Designing a nanobody against a GIY-YIG domain protein

The binder covers a surface where strands and loops of the target meet its C-terminal helical region, mixing hydrophobic side chains with lysines and arginines. The target is a GIY-YIG domain-containing protein from the Parcubacteria group, possibly just one domain of it. Every structure and every effect on binding here is a computer prediction, not a measurement.

Target: MDSGIVYLLFSLKDHKTYLGSTDNLDRRMGEHNAGKTFSTKNRRPLKLVYKEIFDTILEARNRERYLKSRKGRKELRDIFISLNIGE

Starting nanobody: QVQLQESGGGLVQAGDSLRLSCTTSGSISSFIYLGWFRQAPGEEREFGASIFNRLGTDYADSVKGRFTISRDNAKNTVYLQMNSLKAEDTAVYYCAAVRPNLRDPDDTLDYWGQGTQVTVSS

Structure prediction before any mutation:
Amino acid sequence: MDSGIVYLLFSLKDHKTYLGSTDNLDRRMGEHNAGKTFSTKNRRPLKLVYKEIFDTILEARNRERYLKSRKGRKELRDIFISLNIGE
Amino acid sequence: QVQLQESGGGLVQAGDSLRLSCTTSGSISSFIYLGWFRQAPGEEREFGASIFNRLGTDYADSVKGRFTISRDNAKNTVYLQMNSLKAEDTAVYYCAAVRPNLRDPDDTLDYWGQGTQVTVSS
């Protein structure tokens, strides 16, 4: 039974974000950094700025889907703003 | 309107050090990201170094170990200390600052300076 991770990346190139989910964050970050992910290969370098850990990958996929929905995008914005408050 | 102003560029010899400064018109602590980019003649602007608030610093491989980004919140200034300069470091250096866009969670507000020229002669 593998845990799941929802993660938020910030592009140092275009200054916009990318939201994803995975069962192995270290492997997935390696794939992003190596340019093996079509949606992010031209947006490198990428920085991990937030993650959430779940008991299962299914839960992480559901969380990712929610955060990409119209309602969930407001929560995603609040998450990104909270990174600024921490100074 | 946030304004960024770079200073400290100039002509130096290979092996020299140089410190760039970027002063912001607003509080520097209001930004989640502060960075330095550079553009050599005929090339695209490329990432050099950054401070992401709470999450630390990042460097391009080409400058790791030679360049250091830092900031002074009281002076609203971010610095780029450049050591062991090489001819390939010749470029216009730009400061950038980023905040979240409060109206669009997928977007950001970014601000750029006008740039300062660094020329490294051999």

Numbering is sequential along each chain and follows no antibody scheme. Swaps are always in the nanobody, and each mutant is compared with the parent sequence, the best one up to that point.

1. S29N/P100V leaves predicted binding about the same, and the parent sequence stays. In CDR3, valine lies against the target's helical F80 and I81 as proline does, so either small nonpolar residue seems to fit. CDR1 position 29 only grazes target N84 before and after.

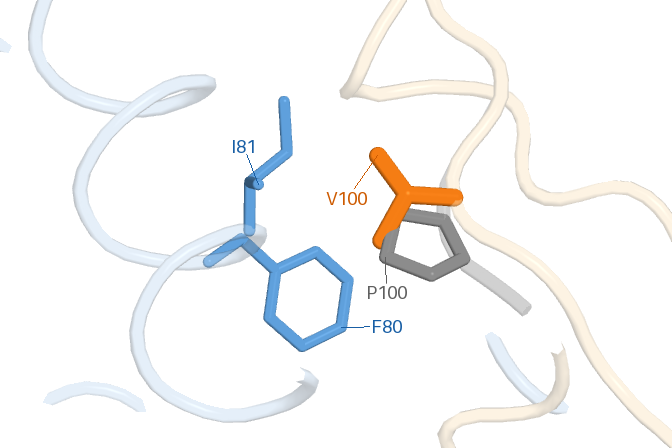
P100V beside target F80 and I81; in all close-ups the old side chain is gray, the new one orange and target residues blue. Only one of the repeated predictions is pictured each time, with dashes for its possible hydrogen bonds; some don't hold up in repeat predictions, and the text doesn't count them.

2. With F52A/D58Q, computed binding goes down, and the mutant cannot be placed reliably. In the parent's CDR2, F52 rests on target F10, K47, V49 and F80, while D58 forms a salt bridge with K47. Losing the ring, the charge or both could be responsible.

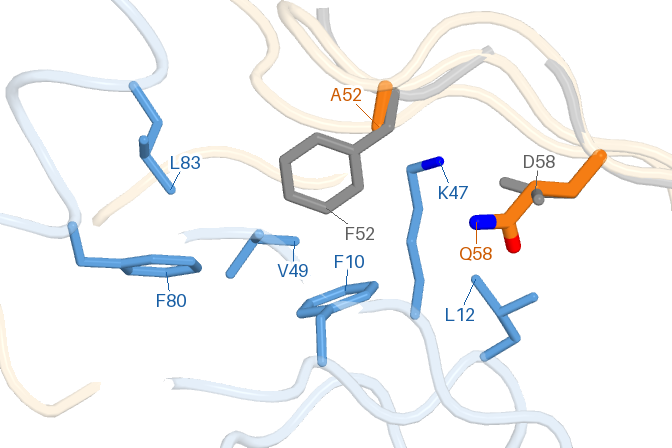
F52A/D58Q laid onto the parent's pose, near target F10, K47, V49 and F80.

3. N53A/D106V makes no real difference to predicted binding and is not kept. In CDR2, alanine trades a hydrogen bond to the target's N84 backbone for contact with L83, N84 and I85. In CDR3, V106 gives up the salt bridge to target R73 but bonds to T17 through its backbone. Gains and losses may cancel.

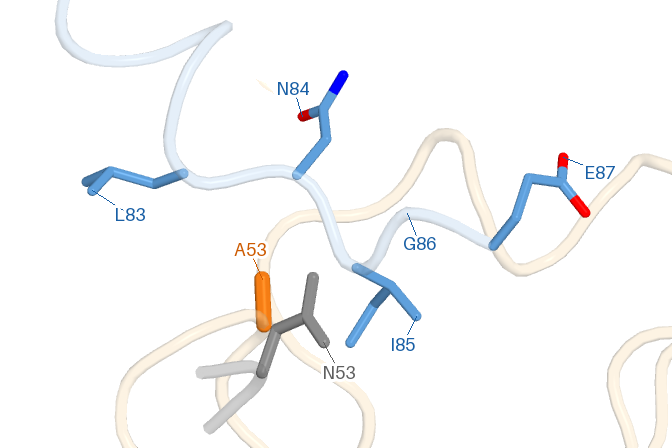
N53A beside target L83 through E87.

4. Predicted binding is weaker for S29G/V98I, whose position on the target becomes uncertain. S29 hardly reaches the target, whereas V98 in CDR3 sits against target H15. Isoleucine may crowd that spot, though glycine could also loosen CDR1.

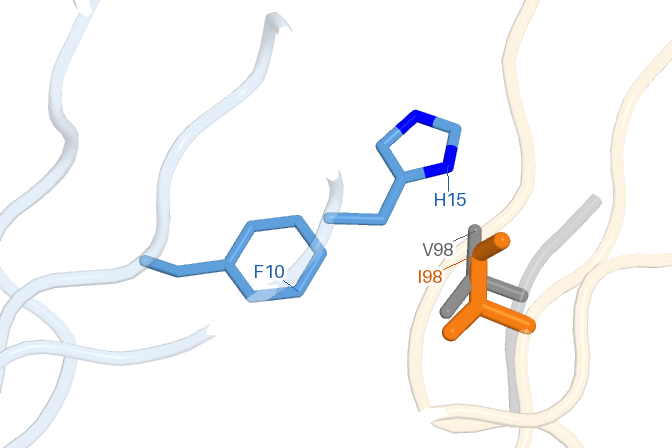
V98I near target F10 and H15.

5. Y33E/L55V sends computed binding sharply down, leaving no trustworthy structure. Y33 in CDR1 covers target F10, L12 and H15, a largely nonpolar patch where a charge is probably costly. L55 in CDR2 leans on target K47 and V49, which the shorter valine may not reach.

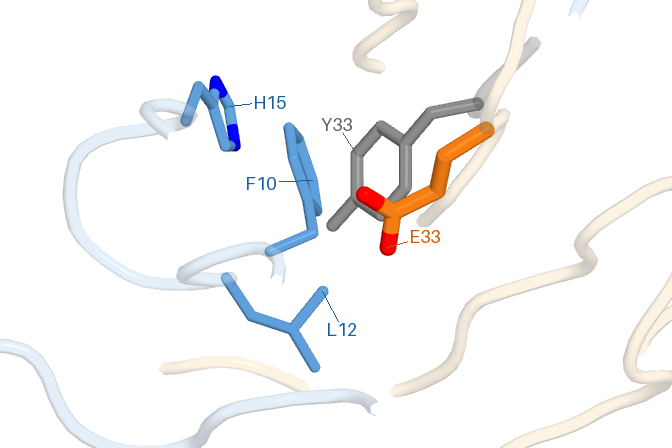
Y33E near target F10, L12 and H15.

6. For F52K/L55Y, predicted binding is much weaker, and the pose is unresolved. Lysine would bring a positive charge onto a hydrophobic patch next to target K47, and tyrosine needs more room by V49 than leucine does. Either could spoil the fit of CDR2.

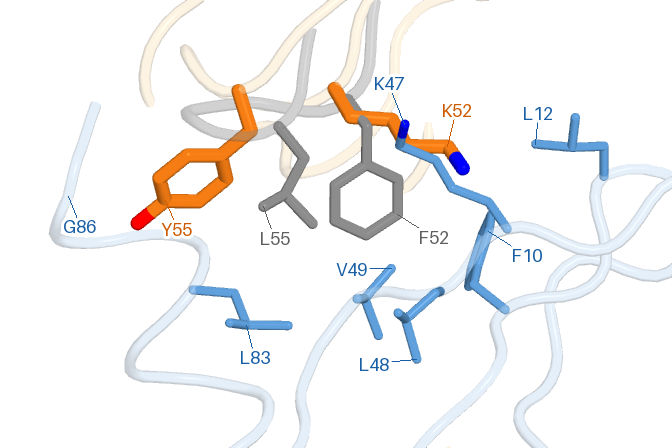
F52K/L55Y laid onto the parent's pose, near target F10, K47 and V49.

7. Computed binding falls steeply with F52Y/P100D, and no dependable complex emerges. Both swaps put polar groups against hydrophobic target residues: a hydroxyl near F10 and V49, and a carboxylate near F80 and I81. Since position 100 accepts valine, aspartate's charge is a plausible culprit, but the hydroxyl is not cleared.

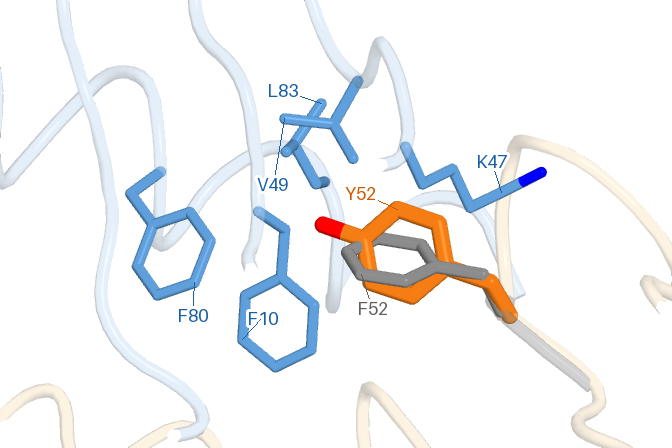
F52Y laid onto the parent's pose, near target F10, K47, V49 and F80.

8. D104N/P105V holds predicted binding roughly level and is not adopted. In CDR3, N104 loses the salt bridge to target R73, while V105 keeps proline's contacts with R73 and R77. Either that bridge matters little or valine makes up for it.

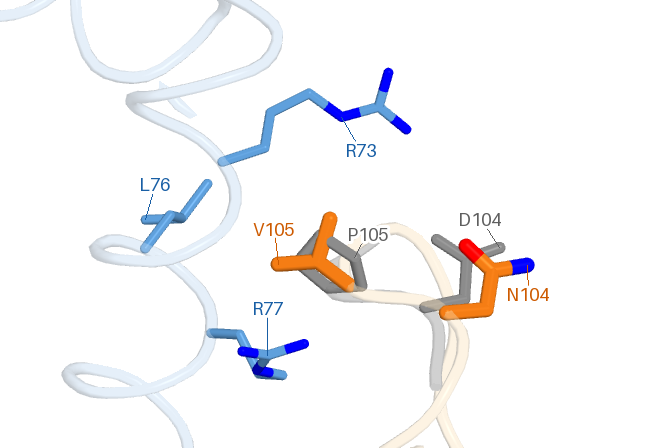
D104N/P105V beside target R73, L76 and R77.

9. Y33P/F52L lowers computed binding and gives no reliable placement. It removes both aromatic rings that lie against target F10, and proline also constrains the CDR1 backbone. Staying nonpolar is apparently not enough for this pair.

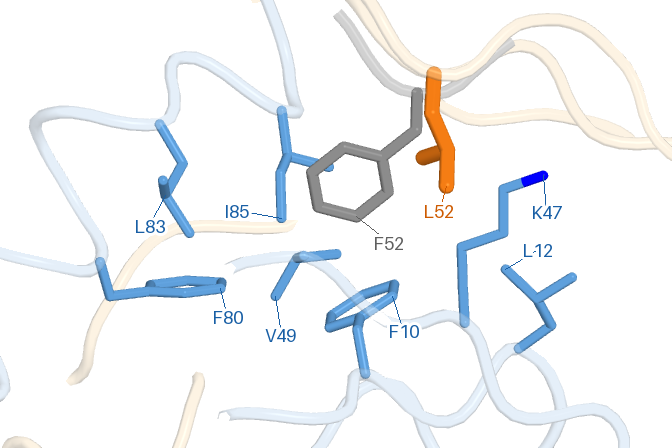
F52L near target F10, K47, V49 and F80.

10. With V98F/P105W, predicted binding is weaker and the binding mode is unclear. Large rings replace compact CDR3 residues that touch target H15 and the R73/R77 pair. Crowding at either site is a reasonable guess.

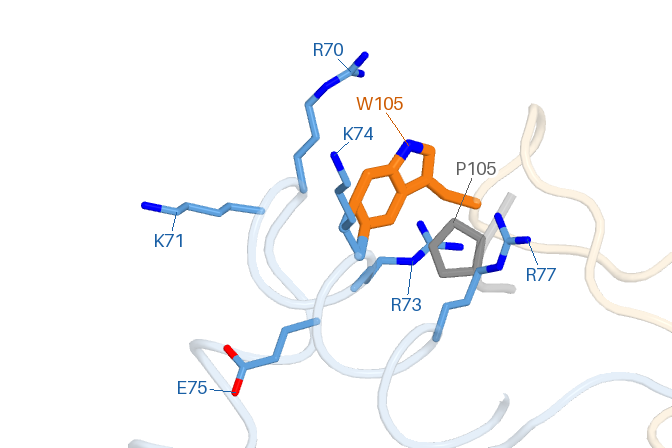
P105W near target R73, K74 and R77.

11. Computed binding goes up with I32L/N101S, which becomes the parent sequence. In CDR1, leucine keeps contact with target F80 and N84 and also reaches L83, although the backbone hydrogen bond to N84 drops out. CDR3 position 101 only brushes target R77 either way. A better hydrophobic fit at 32 is plausible, but the swaps are not tested separately.

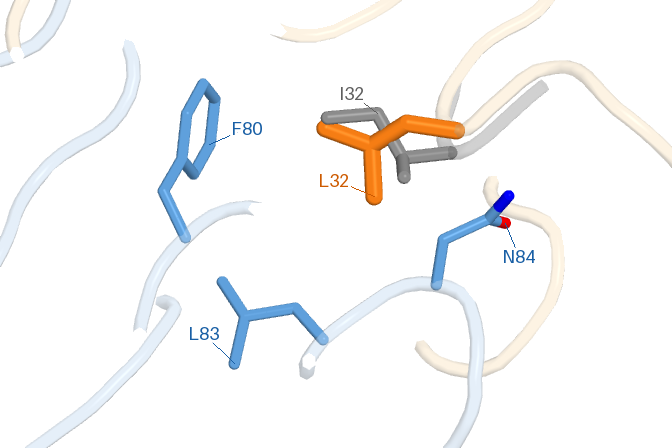
I32L beside target F80, L83 and N84.

12. Y33T/V98Q makes predicted binding far weaker, with no credible pose. In the parent, both positions touch target F10 and H15. Small polar threonine and longer polar glutamine probably suit this shared patch poorly.

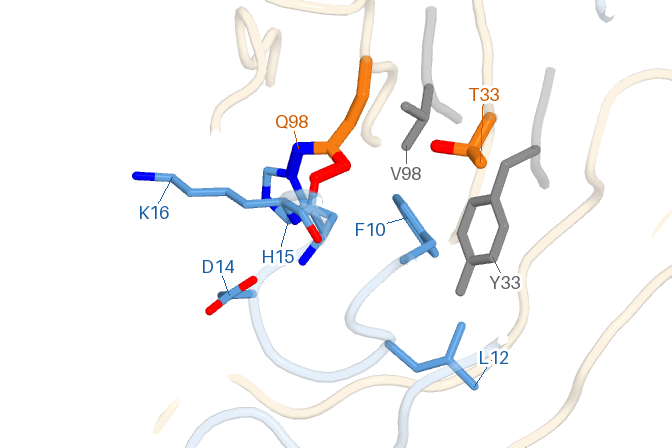
Y33T/V98Q near target F10, L12 and H15.

13. L55I/P105F brings a large drop in computed binding, and the complex is poorly defined. Isoleucine branches close to the backbone that L55 uses to hydrogen-bond with target K47. Phenylalanine, like tryptophan earlier, may be too bulky beside target R73 and R77.

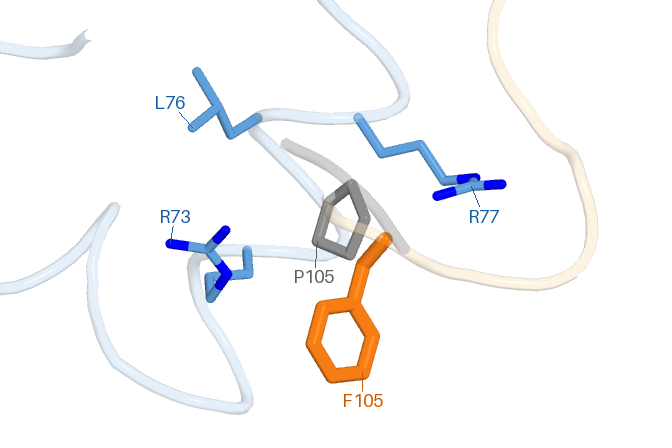
P105F near target R73, L76 and R77.

14. Predicted binding is much weaker for S50L/L102D, which has no settled placement. S50 in CDR2 just skims target L12, and leucine may not fit there. L102 in CDR3 bonds to target R77 through its backbone, so the contacts do not explain why aspartate would hurt.

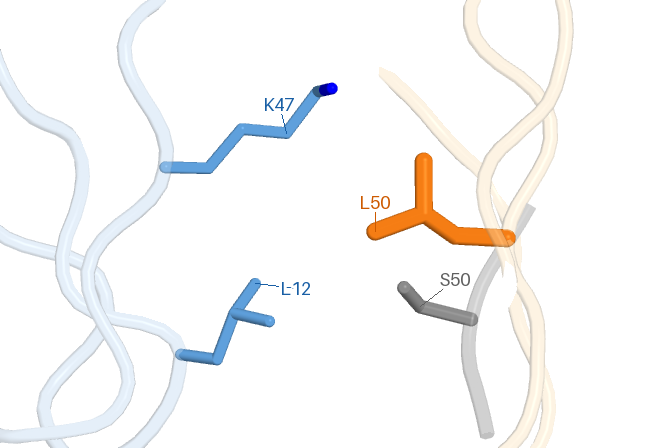
S50L near target L12 and K47.

15. With Y33V/P105V, computed binding goes up sharply, giving a new parent sequence. V33 keeps target F10 but releases L12 and H15. V105 moves from target R73 and R77 to T17, L76 and F80, a more hydrophobic setting, while nanobody D106 gains hydrogen bonds to K16 and T17. P105V brought no gain alongside D104N, so the smaller residue at 33 may help CDR3 settle, though neither swap is isolated.

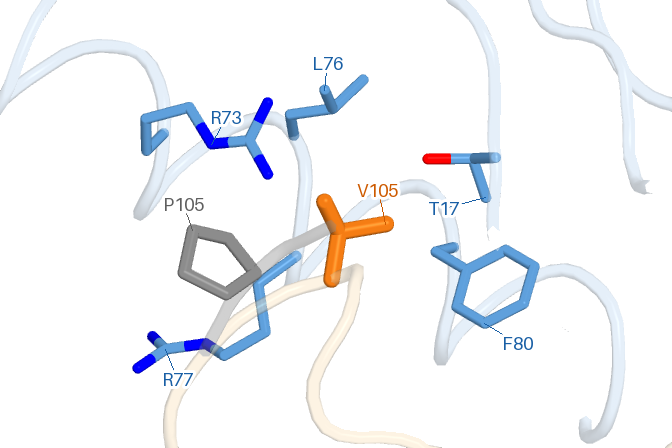
P105V among target T17, R73, L76, R77 and F80.

16. Predicted binding is stronger with L102P/D110T, and both swaps are carried forward. At the end of CDR3, threonine touches and hydrogen-bonds to target H15 as aspartate does, so the charge seems unnecessary. Proline loses the backbone bond to target R77 but may stiffen the loop. CDR2 also rearranges around target N84, leaving the source of the gain uncertain.

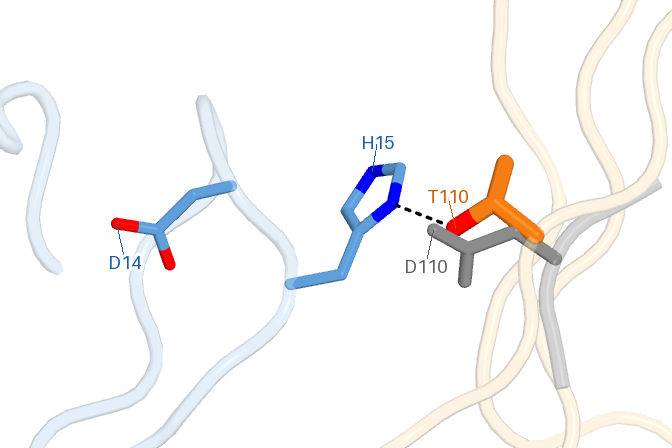
D110T beside target D14 and H15.

17. L55A/T110P takes computed binding down. Alanine keeps the backbone bond to target K47 but no longer reaches V49 or N84. Proline has no hydroxyl to offer target H15 and nearly loses touch with it. Nanobody D107 also loses its salt bridge to K16, and any of these losses may contribute.

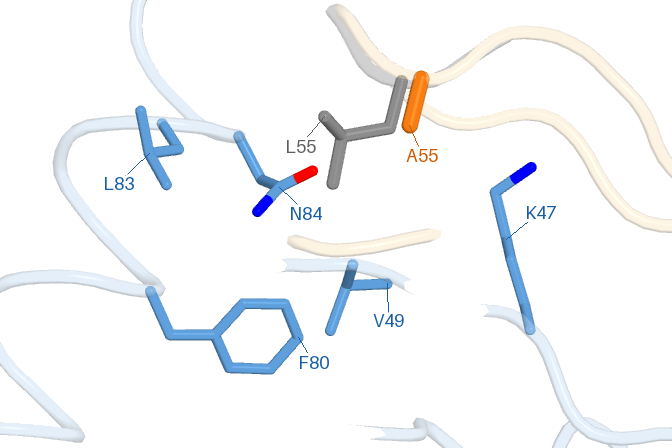
L55A near target K47, V49 and N84.

18. For V33L/T108S, predicted binding is far weaker and the nanobody shifts on the target. Leucine, although larger than valine, makes only glancing contact with target F10 and L12. In CDR3, serine loses threonine's hydrogen bond to the target's H15 backbone. Even conservative swaps seem able to unseat this region.

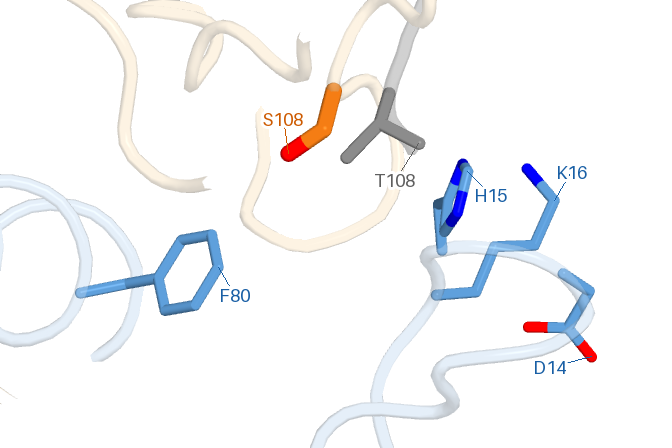
T108S near target H15, K16 and F80.

19. Computed binding goes down with V33Y/V105I. Tyrosine regains target L12 and H15, and isoleucine touches target L8, T17, L76, R77 and F80, whereas V105 in this parent touches only R77. The D107 salt bridge to target K16 disappears, but it was also lost in the successful mutant 15. The contacts do not explain the decline, and a broader interface need not be a better one.

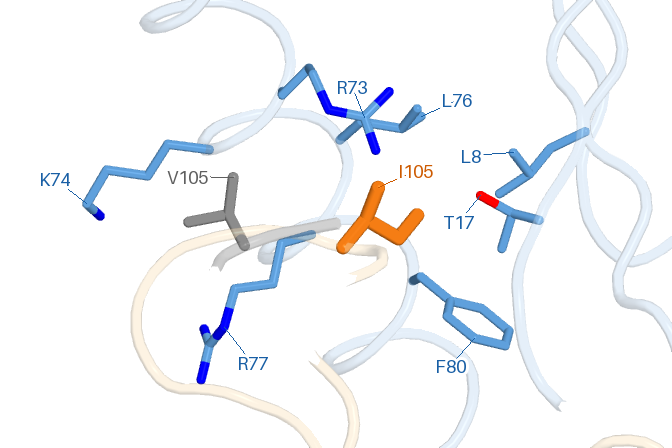
V105I among target L8, T17, L76, R77 and F80.

The best design overall is mutant 16, which carries I32L/Y33V/N101S/L102P/P105V/D110T. Its predicted binding is far stronger than that of the starting nanobody, and its interface is modelled with confidence.

Final nanobody: QVQLQESGGGLVQAGDSLRLSCTTSGSISSFLVLGWFRQAPGEEREFGASIFNRLGTDYADSVKGRFTISRDNAKNTVYLQMNSLKAEDTAVYYCAAVRPSPRDVDDTLTYWGQGTQVTVSS

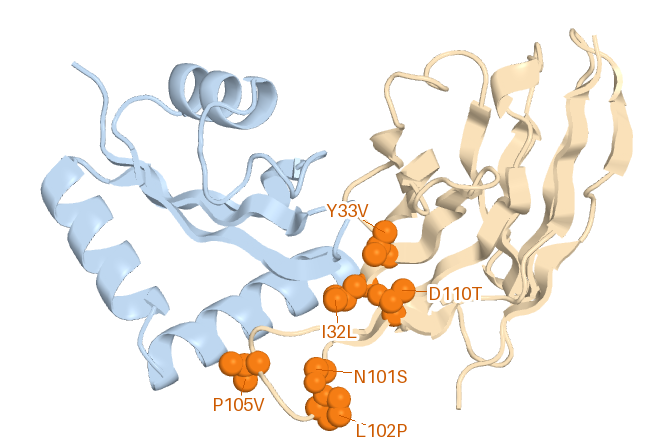
The final complex, with the target pale blue, the nanobody pale orange and side chains that differ from the start as orange spheres.

What does this target want from a binder? The predictions favor nonpolar cover for its F10, L12 and V49, supplied by nanobody V33, F47, F52 and L55, with D58 pairing with target K47. Every mutant that replaces F52 or L55 fares worse. Along the target's helical region, they favor leucine at 32 against F80 and I85, a small nonpolar residue at 100 against I81, and valine at 105 by R77, together with valine at 33. Nanobody D106 and D107 supply negative charges for target R73 and K16, though each salt bridge can be lost without a net penalty.

Around target H15, the predictions favor compact V98, framework F37 and hydrogen-bonding threonines at 108 and 110. They disfavor mutants with charged or small polar residues at 33, charge at 52 or 100, larger residues at 98, or aromatic rings at 105. Because the swaps come in pairs, these preferences for single positions remain inferences.